# Side-chain replacements in a nanobody against an Actinomycetota glutaredoxin

The target is a glutaredoxin from Actinomycetota.

Target sequence: MTGASPQPAGEPQLGATRVDITVVSTPACHYCADAELALTVIADRYPIHVRIVELESPEGLRLTARHRPAMSPLVLVNGQFFSAGRLPRKKLLAVLSTAIAEGTSSGDGSWVAS

Starting nanobody, numbered sequentially along the chain: QLQLQESGPGLVKPSETLSLTCTVSGGSISTGGYYWSWIRQPPGKGLEWIGHIKLSVGPYYNPSLENRVTISVDTSKNQFSLKLSSVTAADTAVYYCARSTILYRDSGYYDYRGQGTLVTVSS

Modelled complex:
Amino acid sequence: MTGASPQPAGEPQLGATRVDITVVSTPACHYCADAELALTVIADRYPIHVRIVELESPEGLRLTARHRPAMSPLVLVNGQFFSAGRLPRKKLLAVLSTAIAEGTSSGDGSWVAS
Amino acid sequence: QLQLQESGPGLVKPSETLSLTCTVSGGSISTGGYYWSWIRQPPGKGLEWIGHIKLSVGPYYNPSLENRVTISVDTSKNQFSLKLSSVTAADTAVYYCARSTILYRDSGYYDYRGQGTLVTVSS
């Protein structure tokens, strides 16, 4: 049933906490590959939504100009700067645990297909 | 434009290996930034993500299937493939290959998807 029919007003996940993560990434970047893999694993246990933005895309350039990371990847959590360079996994998990405790956890983390 | 096409046997015997190939045309699988995925839909059920591969990252598989799944890329043929070993009737499904720039665990968003191919596991 997940998602029920795509309905703007009736979406079941609205009451569940889902943490949005944005990674501004580029090829041939070891920290970028490491971060993407770690987030794939973390998604097994935490209701996260991970969006990968290419560094040289229009959105990637805009995010880089705004946040001015010292190195790749730039990682945002719920739109706010979280890290640049090596993903600090322990710090990320602590942030995720806090965000879920303050909201409703569904354990579902689903996309709305639309 | 970019097209994905699944190919492989439609009938597989229990305990054998299901083997599918996705041929990419109208674009190159070597283009960075994309996850190349296998998903399936058993009869009367929702979509299930099997796994994916991104060239710069490597493969990752659904933990419920990971002991039986191999996804690989052949860039010279512009193809990626799925092998699912030790199949049972529960593996009967329509199998799709797909491409995405978004990493999603529970529902997936794909900007291109193949038409799907039915694979029946039957004794």
């Amino acid at each position: 049933m997940t998602g029920a029919s795509p309905q703007p007003a009736g979406e079941p996940q609205l009451g569940a906490t889902r943490v949005d993560i944005t990674v501004v990434s580029t090829p041939a970047c070891h920290y970028c590959a490491d971060a993407e893999l770690a987030l794939t694993v973390i998604a097994d246990r935490y209701p996260i939504h991970v969006r990968i933005v290419e560094l040289e895309s229009p959105e990637g350039l805009r995010l880089t100009a705004r946040h001015r990371p010292a190195m790749s990847p730039l990682v945002l959590v719920n739109g706010q700067f979280f890290s640049a360079g090596r993903l600090p996994r322990k710090k990320l998990l602590a942030v995720l645990s806090t965000a879920i405790a303050e909201g409703t956890s569904s354990g579902d983390g689903s996309w709305v297909a639309s | 434009q970019l097209q994905l096409q699944e190919s492989g046997p439609g009938l597989v015997k229990p305990s054998e290996t299901l083997s599918l190939t996705c041929t990419v045309s109208g674009g190159s699988i070597s283009t960075g930034g994309y996850y190349w995925s296998w998903i399936r839909q058993p009869p009367g059920k929702g979509l299930e993500w099997i796994g994916h591969i991104k060239l710069s990252v490597g493969p990752y598989y659904n933990p419920s299937l990971e002991n039986r799944v191999t996804i690989s890329v052949d860039t010279s043929k512009n193809q990626f493939s799925l092998k699912l070993s030790s199949v049972t009737a529960a593996d009967t499904a329509v199998y799709y290959c797909a491409r995405s720039t978004i990493l999603y665990r529970d529902s997936g968003y794909y900007d291109y998807r193949g038409q799907g191919t039915l694979v029946t596991v039957s004794s």

All structures, and all effects of a replacement on binding, are computed rather than measured.

## The CDR2 flank and the CDR3 strand

The first design carries Y60A in CDR2, and computed binding goes down. In the starting nanobody, Y60 lies against target helix residues T40 and V41 and hydrogen-bonds to target D44. Alanine has neither the ring nor the hydroxyl, which probably explains why the variant cannot be placed reliably. The start remains the incumbent, the best design so far and the basis for the next.

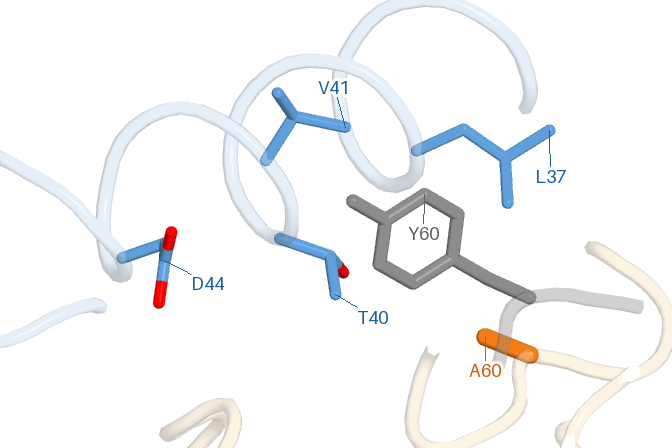
Y60A is shown with the old side chain in gray, the new one in orange, and target L37, T40, V41 and D44 in blue. The close-ups each come from a single predicted structure, whose polar contacts are dashed; only those that persist from model to model count as bonds in the text.

With T101M in CDR3, computed binding also falls. The threonine only grazes target I52, and the methionine variant has no dependable pose, so the contacts do not explain the loss.

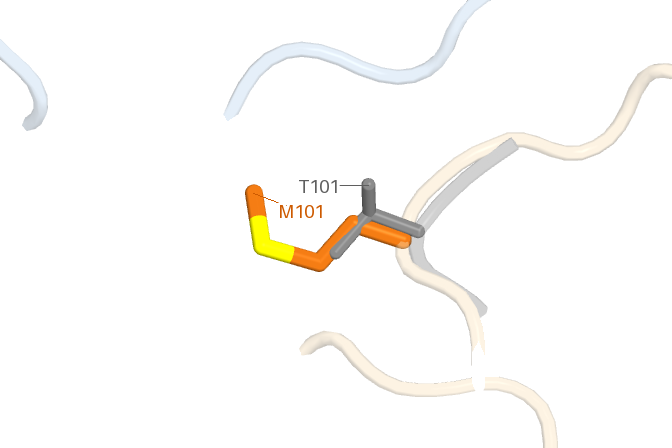
T101M is laid onto the earlier pose, with no target residue near enough to draw.

Y104Q, further along CDR3, sends computed binding sharply up. The tyrosine hydrogen-bonds to target R18 and rests on H49, whereas the glutamine only brushes target I48 and H49. The pose shifts, however, and binder T101 now forms a backbone hydrogen bond with target I52. Removing the ring may let the loop sit better along the target's strand. This design becomes the incumbent.

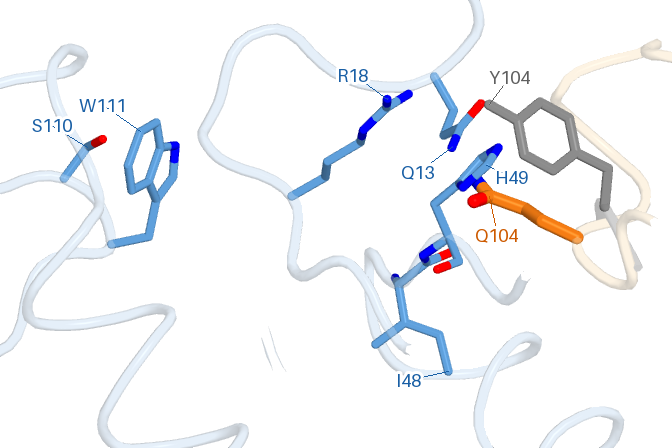
Y104Q is shown with nearby target residues, including R18, I48 and H49.

The next replacement is Y60R, and computed binding drops steeply. Arginine could in principle pair with target D44, yet no reliable pose emerges. Taken with the alanine result, this suggests that the flat ring over target T40 and V41 matters, and that a flexible charged chain cannot substitute for it.

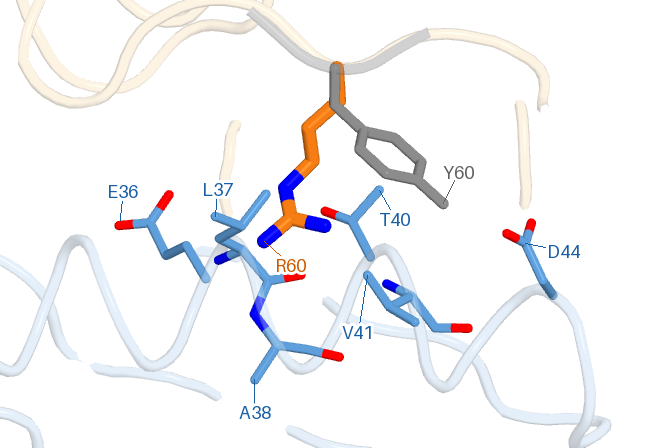
Y60R is laid onto the earlier pose near target T40, V41 and D44.

T101L takes computed binding far down. The incumbent's T101 pairs with the backbone of target I52, while the leucine variant finds no settled position. Leucine has the same backbone groups, so that contact alone does not account for the result.

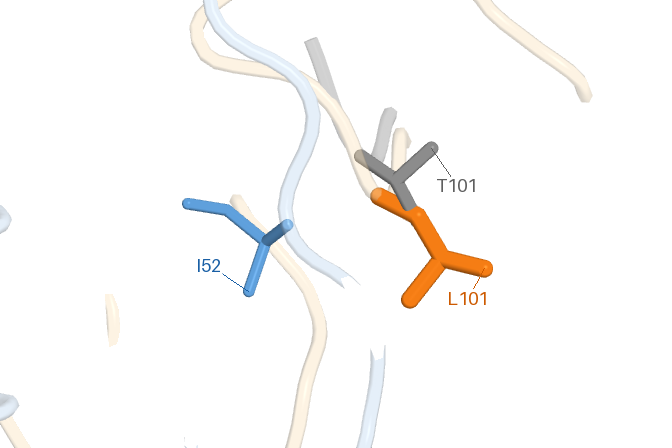
T101L is shown beside target I52.

## CDR1, CDR2 and the target's glutamates

Under K54L in CDR2, computed binding goes down heavily. Binder K54 leans on target E36 and forms a salt bridge with it. Leucine would leave that carboxylate facing a nonpolar group, a likely reason that the variant lacks a credible pose.

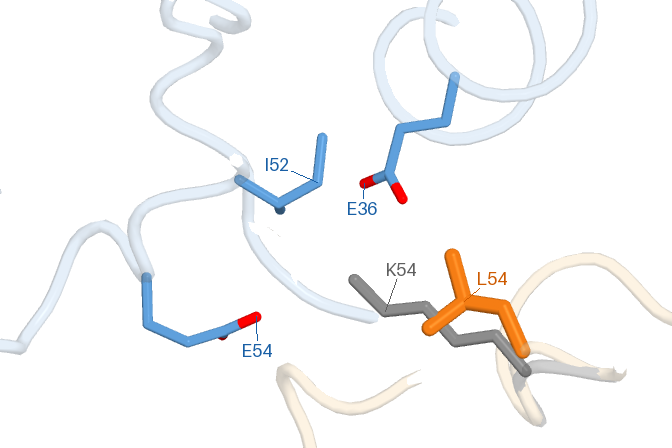
K54L is laid onto the earlier pose with target E36, I52 and E54.

A design combining G33R and Y35R in CDR1 shows a large fall in computed binding. In the incumbent, the G33 backbone hydrogen-bonds to target E54, and Y35 to target E36. The double variant cannot be positioned with confidence, although both partners are acidic. Crowding or an altered loop shape may outweigh the charge attraction, but neither replacement can be singled out.

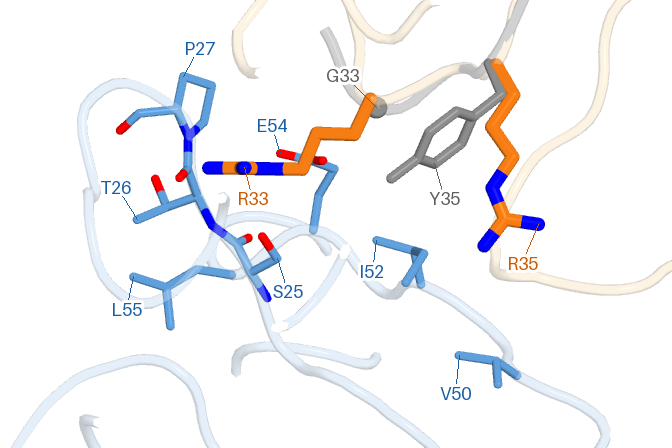
G33R and Y35R are laid onto the earlier pose near target P27, I52 and E54.

Y35N on its own lowers computed binding. The tyrosine's hydrogen bond to target E36 disappears, the asparagine holds no lasting contact, and the nanobody adopts a different pose. Asparagine can donate hydrogen bonds, but is probably too short to span this gap.

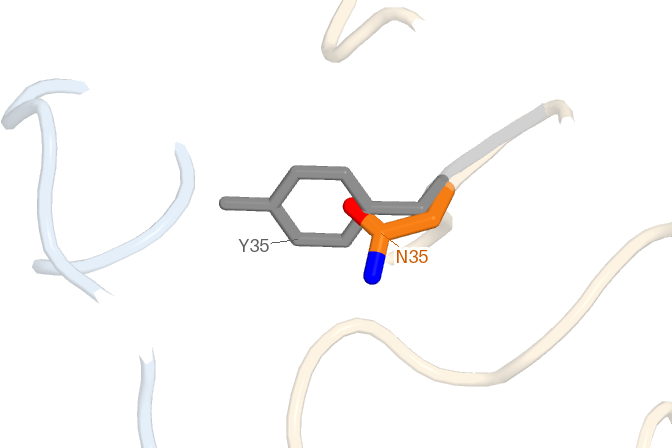
Y35N is shown with the old binder laid onto the new pose and no target residue within drawing range.

When G32S in CDR1 is paired with Y109E in CDR3, computed binding goes up. Where glycine only skims target E54, serine hydrogen-bonds to it and sits against target P27. Binder Y109 has no persistent partner, whereas E109 hydrogen-bonds to target H49. Either new interaction could supply the gain, and both replacements pass into the incumbent.

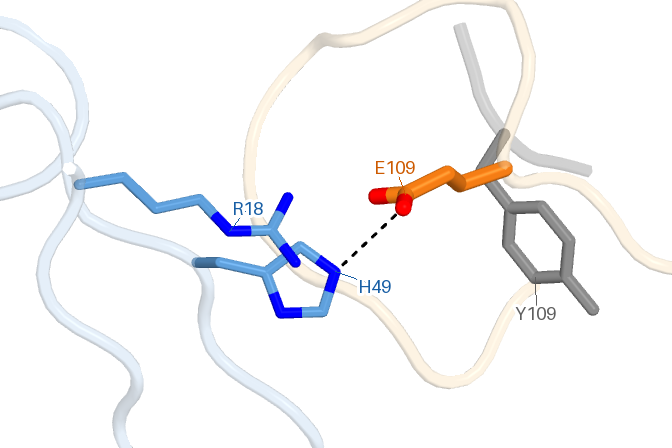
Y109E is shown with target R18 and H49.

K54S brings computed binding down by a wide margin. Serine is uncharged and much shorter than the lysine that bridges to target E36, and the variant has no trustworthy pose. Since a polar and a nonpolar substitute both fare badly, the position appears to need lysine's charge, its reach, or both.

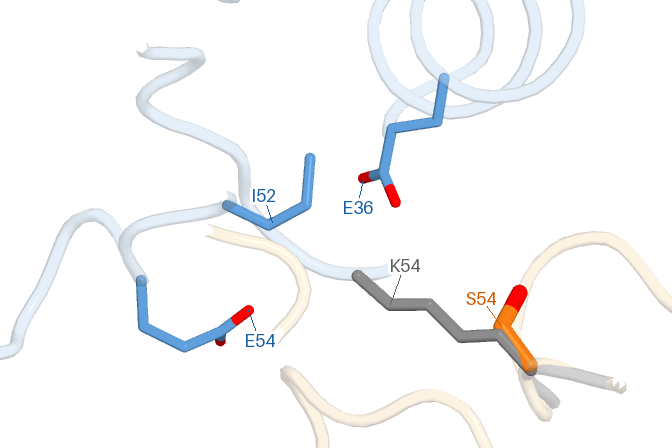
K54S is laid onto the earlier pose beside target E36, I52 and E54.

## The target helix and its neighboring strand

The CDR3 replacements I102V and R105Y together reduce computed binding. I102 covers target H49 and R51, but the smaller valine reaches only H49. R105 forms a salt bridge with target D44 and a hydrogen bond to the backbone of target T40, while the tyrosine keeps no stable contact in a shifted pose. Both positions lose interactions, and this design does not separate their effects.

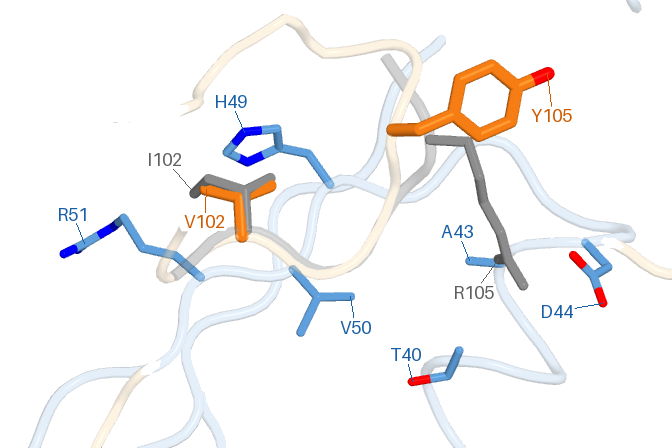
I102V and R105Y are shown with target residues including T40, D44, H49 and R51.

With V57F in CDR2, computed binding declines. Valine fits against target A33, E36 and L37; phenylalanine picks up target C32 but leaves L37. Elsewhere, binder K54 stops packing against target E36, and target D44 loses both its hydrogen bond to binder Y60 and its contact with binder P63. The larger ring seems to disturb the fit along the helix.

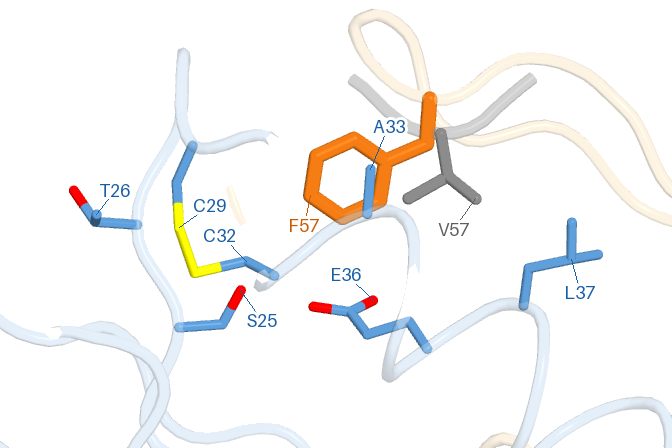
V57F is shown among target residues including C32, A33, E36 and L37.

L103I in CDR3 raises computed binding. Both isomers contact target L39 and V50 and share a backbone hydrogen bond with V50, but isoleucine exchanges target E36 and I52 for T40. Binder H52 also comes to rest on target T40, and binder R105 on target A43. A β-branched side chain favors an extended backbone and may seat the loop more snugly between strand and helix. The incumbent now includes I103.

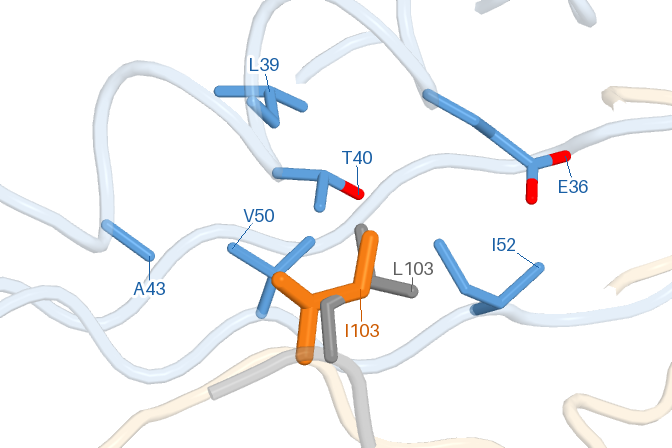
L103I is shown with target E36, L39, T40, A43, V50 and I52.

Made alone, R105Y moves computed binding down. The tyrosine lies against target A43 and D44 but gives up arginine's salt bridge to D44 and its hydrogen bond to the T40 backbone. The pose shifts, and binder H52 parts from target T40. Aromatic packing is apparently a poor exchange for these polar interactions.

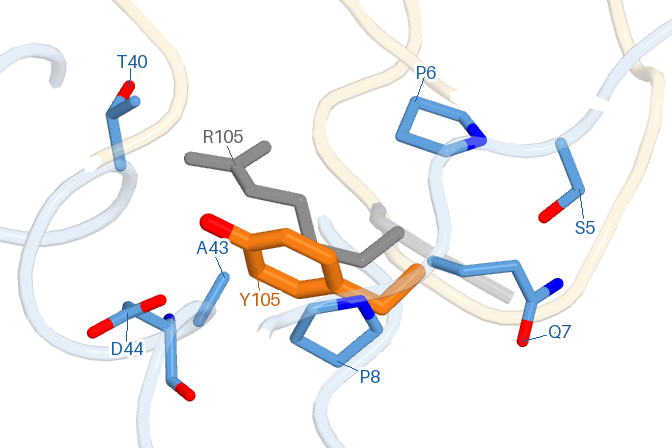
R105Y is shown with the old binder laid onto the new pose, near target residues including T40, A43 and D44.

## CDR3 along the target strand

Q104D leaves computed binding essentially level. Glutamine, which by now rests against target H49, and aspartate make the same contact, suggesting some tolerance of length and charge among polar residues here. The incumbent keeps Q104.

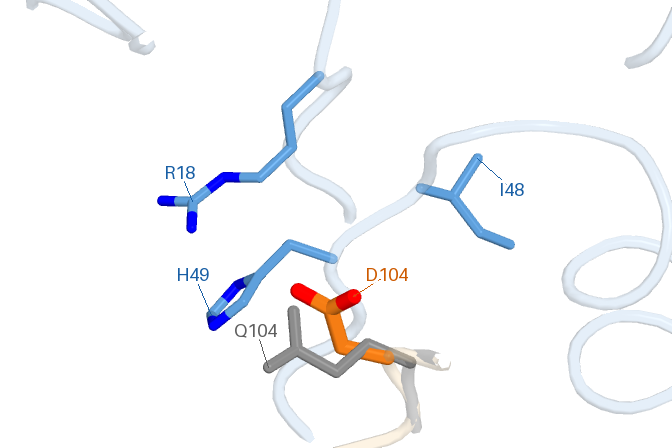
Q104D is shown with target R18, I48 and H49.

For the design with Q104G and R105Y, computed binding goes down. Glycine gives up the packing against target H49 and only grazes A43 and I48. The tyrosine loses arginine's hold on target T40, A43 and D44 and merely brushes I48. The pose moves, again separating binder H52 from target T40. R105Y is unfavorable by itself, so the contribution of glycine is unresolved.

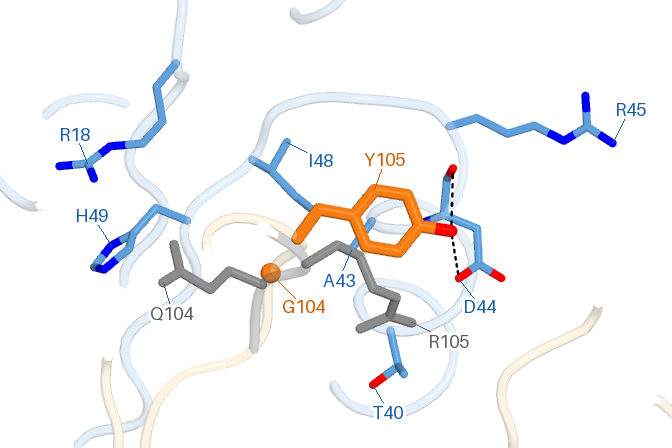
Q104G and R105Y are shown with target residues including T40, A43, D44, I48 and H49.

Combining T101N with I103E drives computed binding far down. The incumbent's T101 and I103 pair with the backbones of target I52 and V50, respectively, and the variant has no reliable placement. Burying a carboxylate beside target L39 and V50 is plausibly costly, though the asparagine may contribute too.

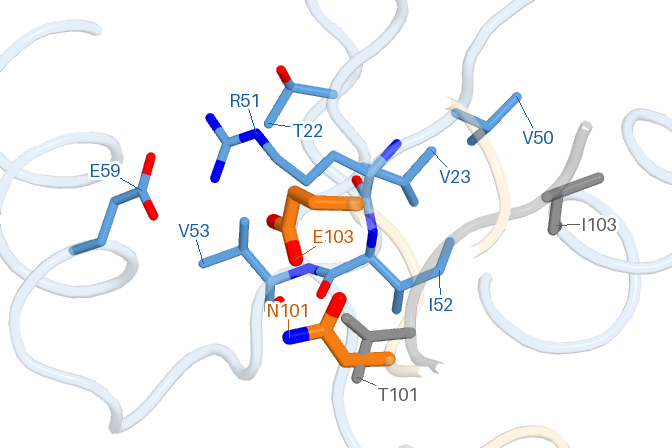
T101N and I103E are laid onto the earlier pose near target V50, R51 and I52.

I103H alone cuts computed binding severely. Isoleucine nestles against target L39, T40 and V50, whereas the histidine variant yields no convincing pose. A rigid, polar ring probably suits this largely nonpolar patch much less well than either aliphatic isomer.

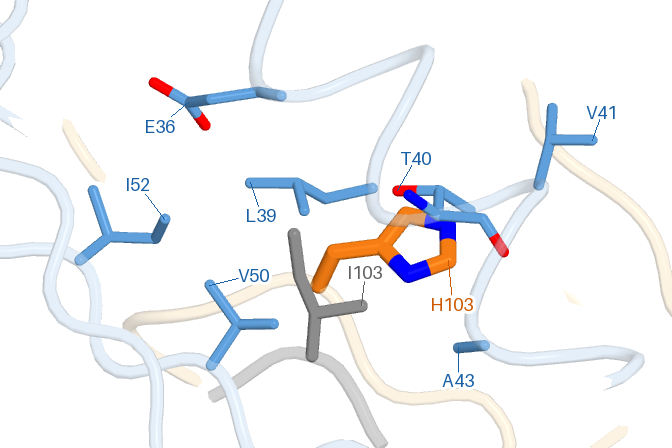
I103H is laid onto the earlier pose among target residues including L39, T40 and V50.

When T101M is made in the present incumbent, computed binding stays about the same. Methionine preserves threonine's backbone hydrogen bond with target I52. The same replacement lowers computed binding in the starting nanobody, so its effect depends on context, perhaps because the loop is now better anchored. T101 is retained.

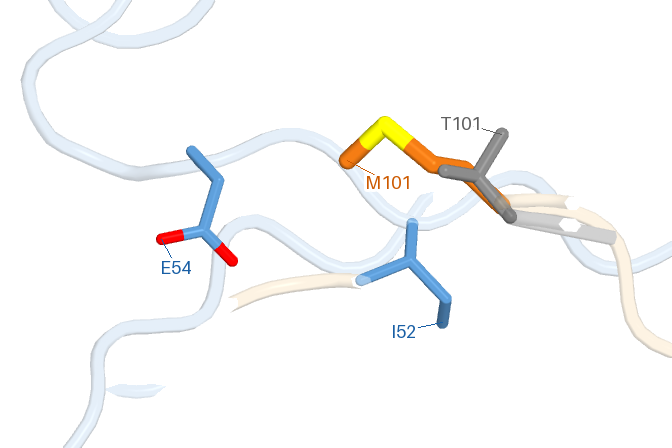
T101M is shown with target I52 and E54.

## The whole interface

The best design carries G32S, L103I, Y104Q and Y109E. Its computed binding is far above that of the start, and its interface is predicted with confidence.

Best design: QLQLQESGPGLVKPSETLSLTCTVSGGSISTSGYYWSWIRQPPGKGLEWIGHIKLSVGPYYNPSLENRVTISVDTSKNQFSLKLSSVTAADTAVYYCARSTIIQRDSGEYDYRGQGTLVTVSS

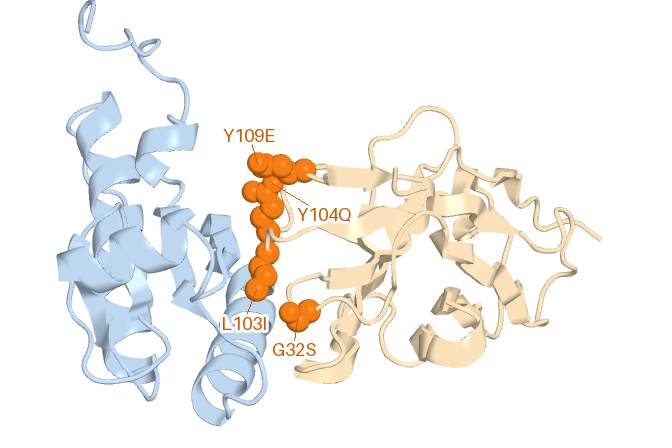
The whole complex is shown with the target in pale blue, the binder in pale orange, and the side chains that differ from the start as orange spheres.

The predictions favor a CDR3 that runs along the target's strand, with binder positions 101 and 103 bonded through the backbone to target I52 and V50. Position 103 does best with an aliphatic side chain, isoleucine ahead of leucine, and poorly with histidine. Binder I102 covers target H49 and R51, and position 104 prefers a modest polar residue, glutamine or aspartate, to tyrosine. Threonine is the safest choice at 101, where leucine is costly and methionine depends on the background.

Along the helix, the predictions favor a positive charge and a tyrosine for each of the acidic residues: binder K54 and Y35 for target E36, and binder R105 and Y60 for target D44. Compact V57 suits the surface at target A33 and L37. Binder S32 and E109, favorable as a pair, add hydrogen bonds to target E54 and H49. The changes to avoid are removing either salt bridge, replacing Y35 or Y60, adding bulk at 57, and putting a polar group at 103.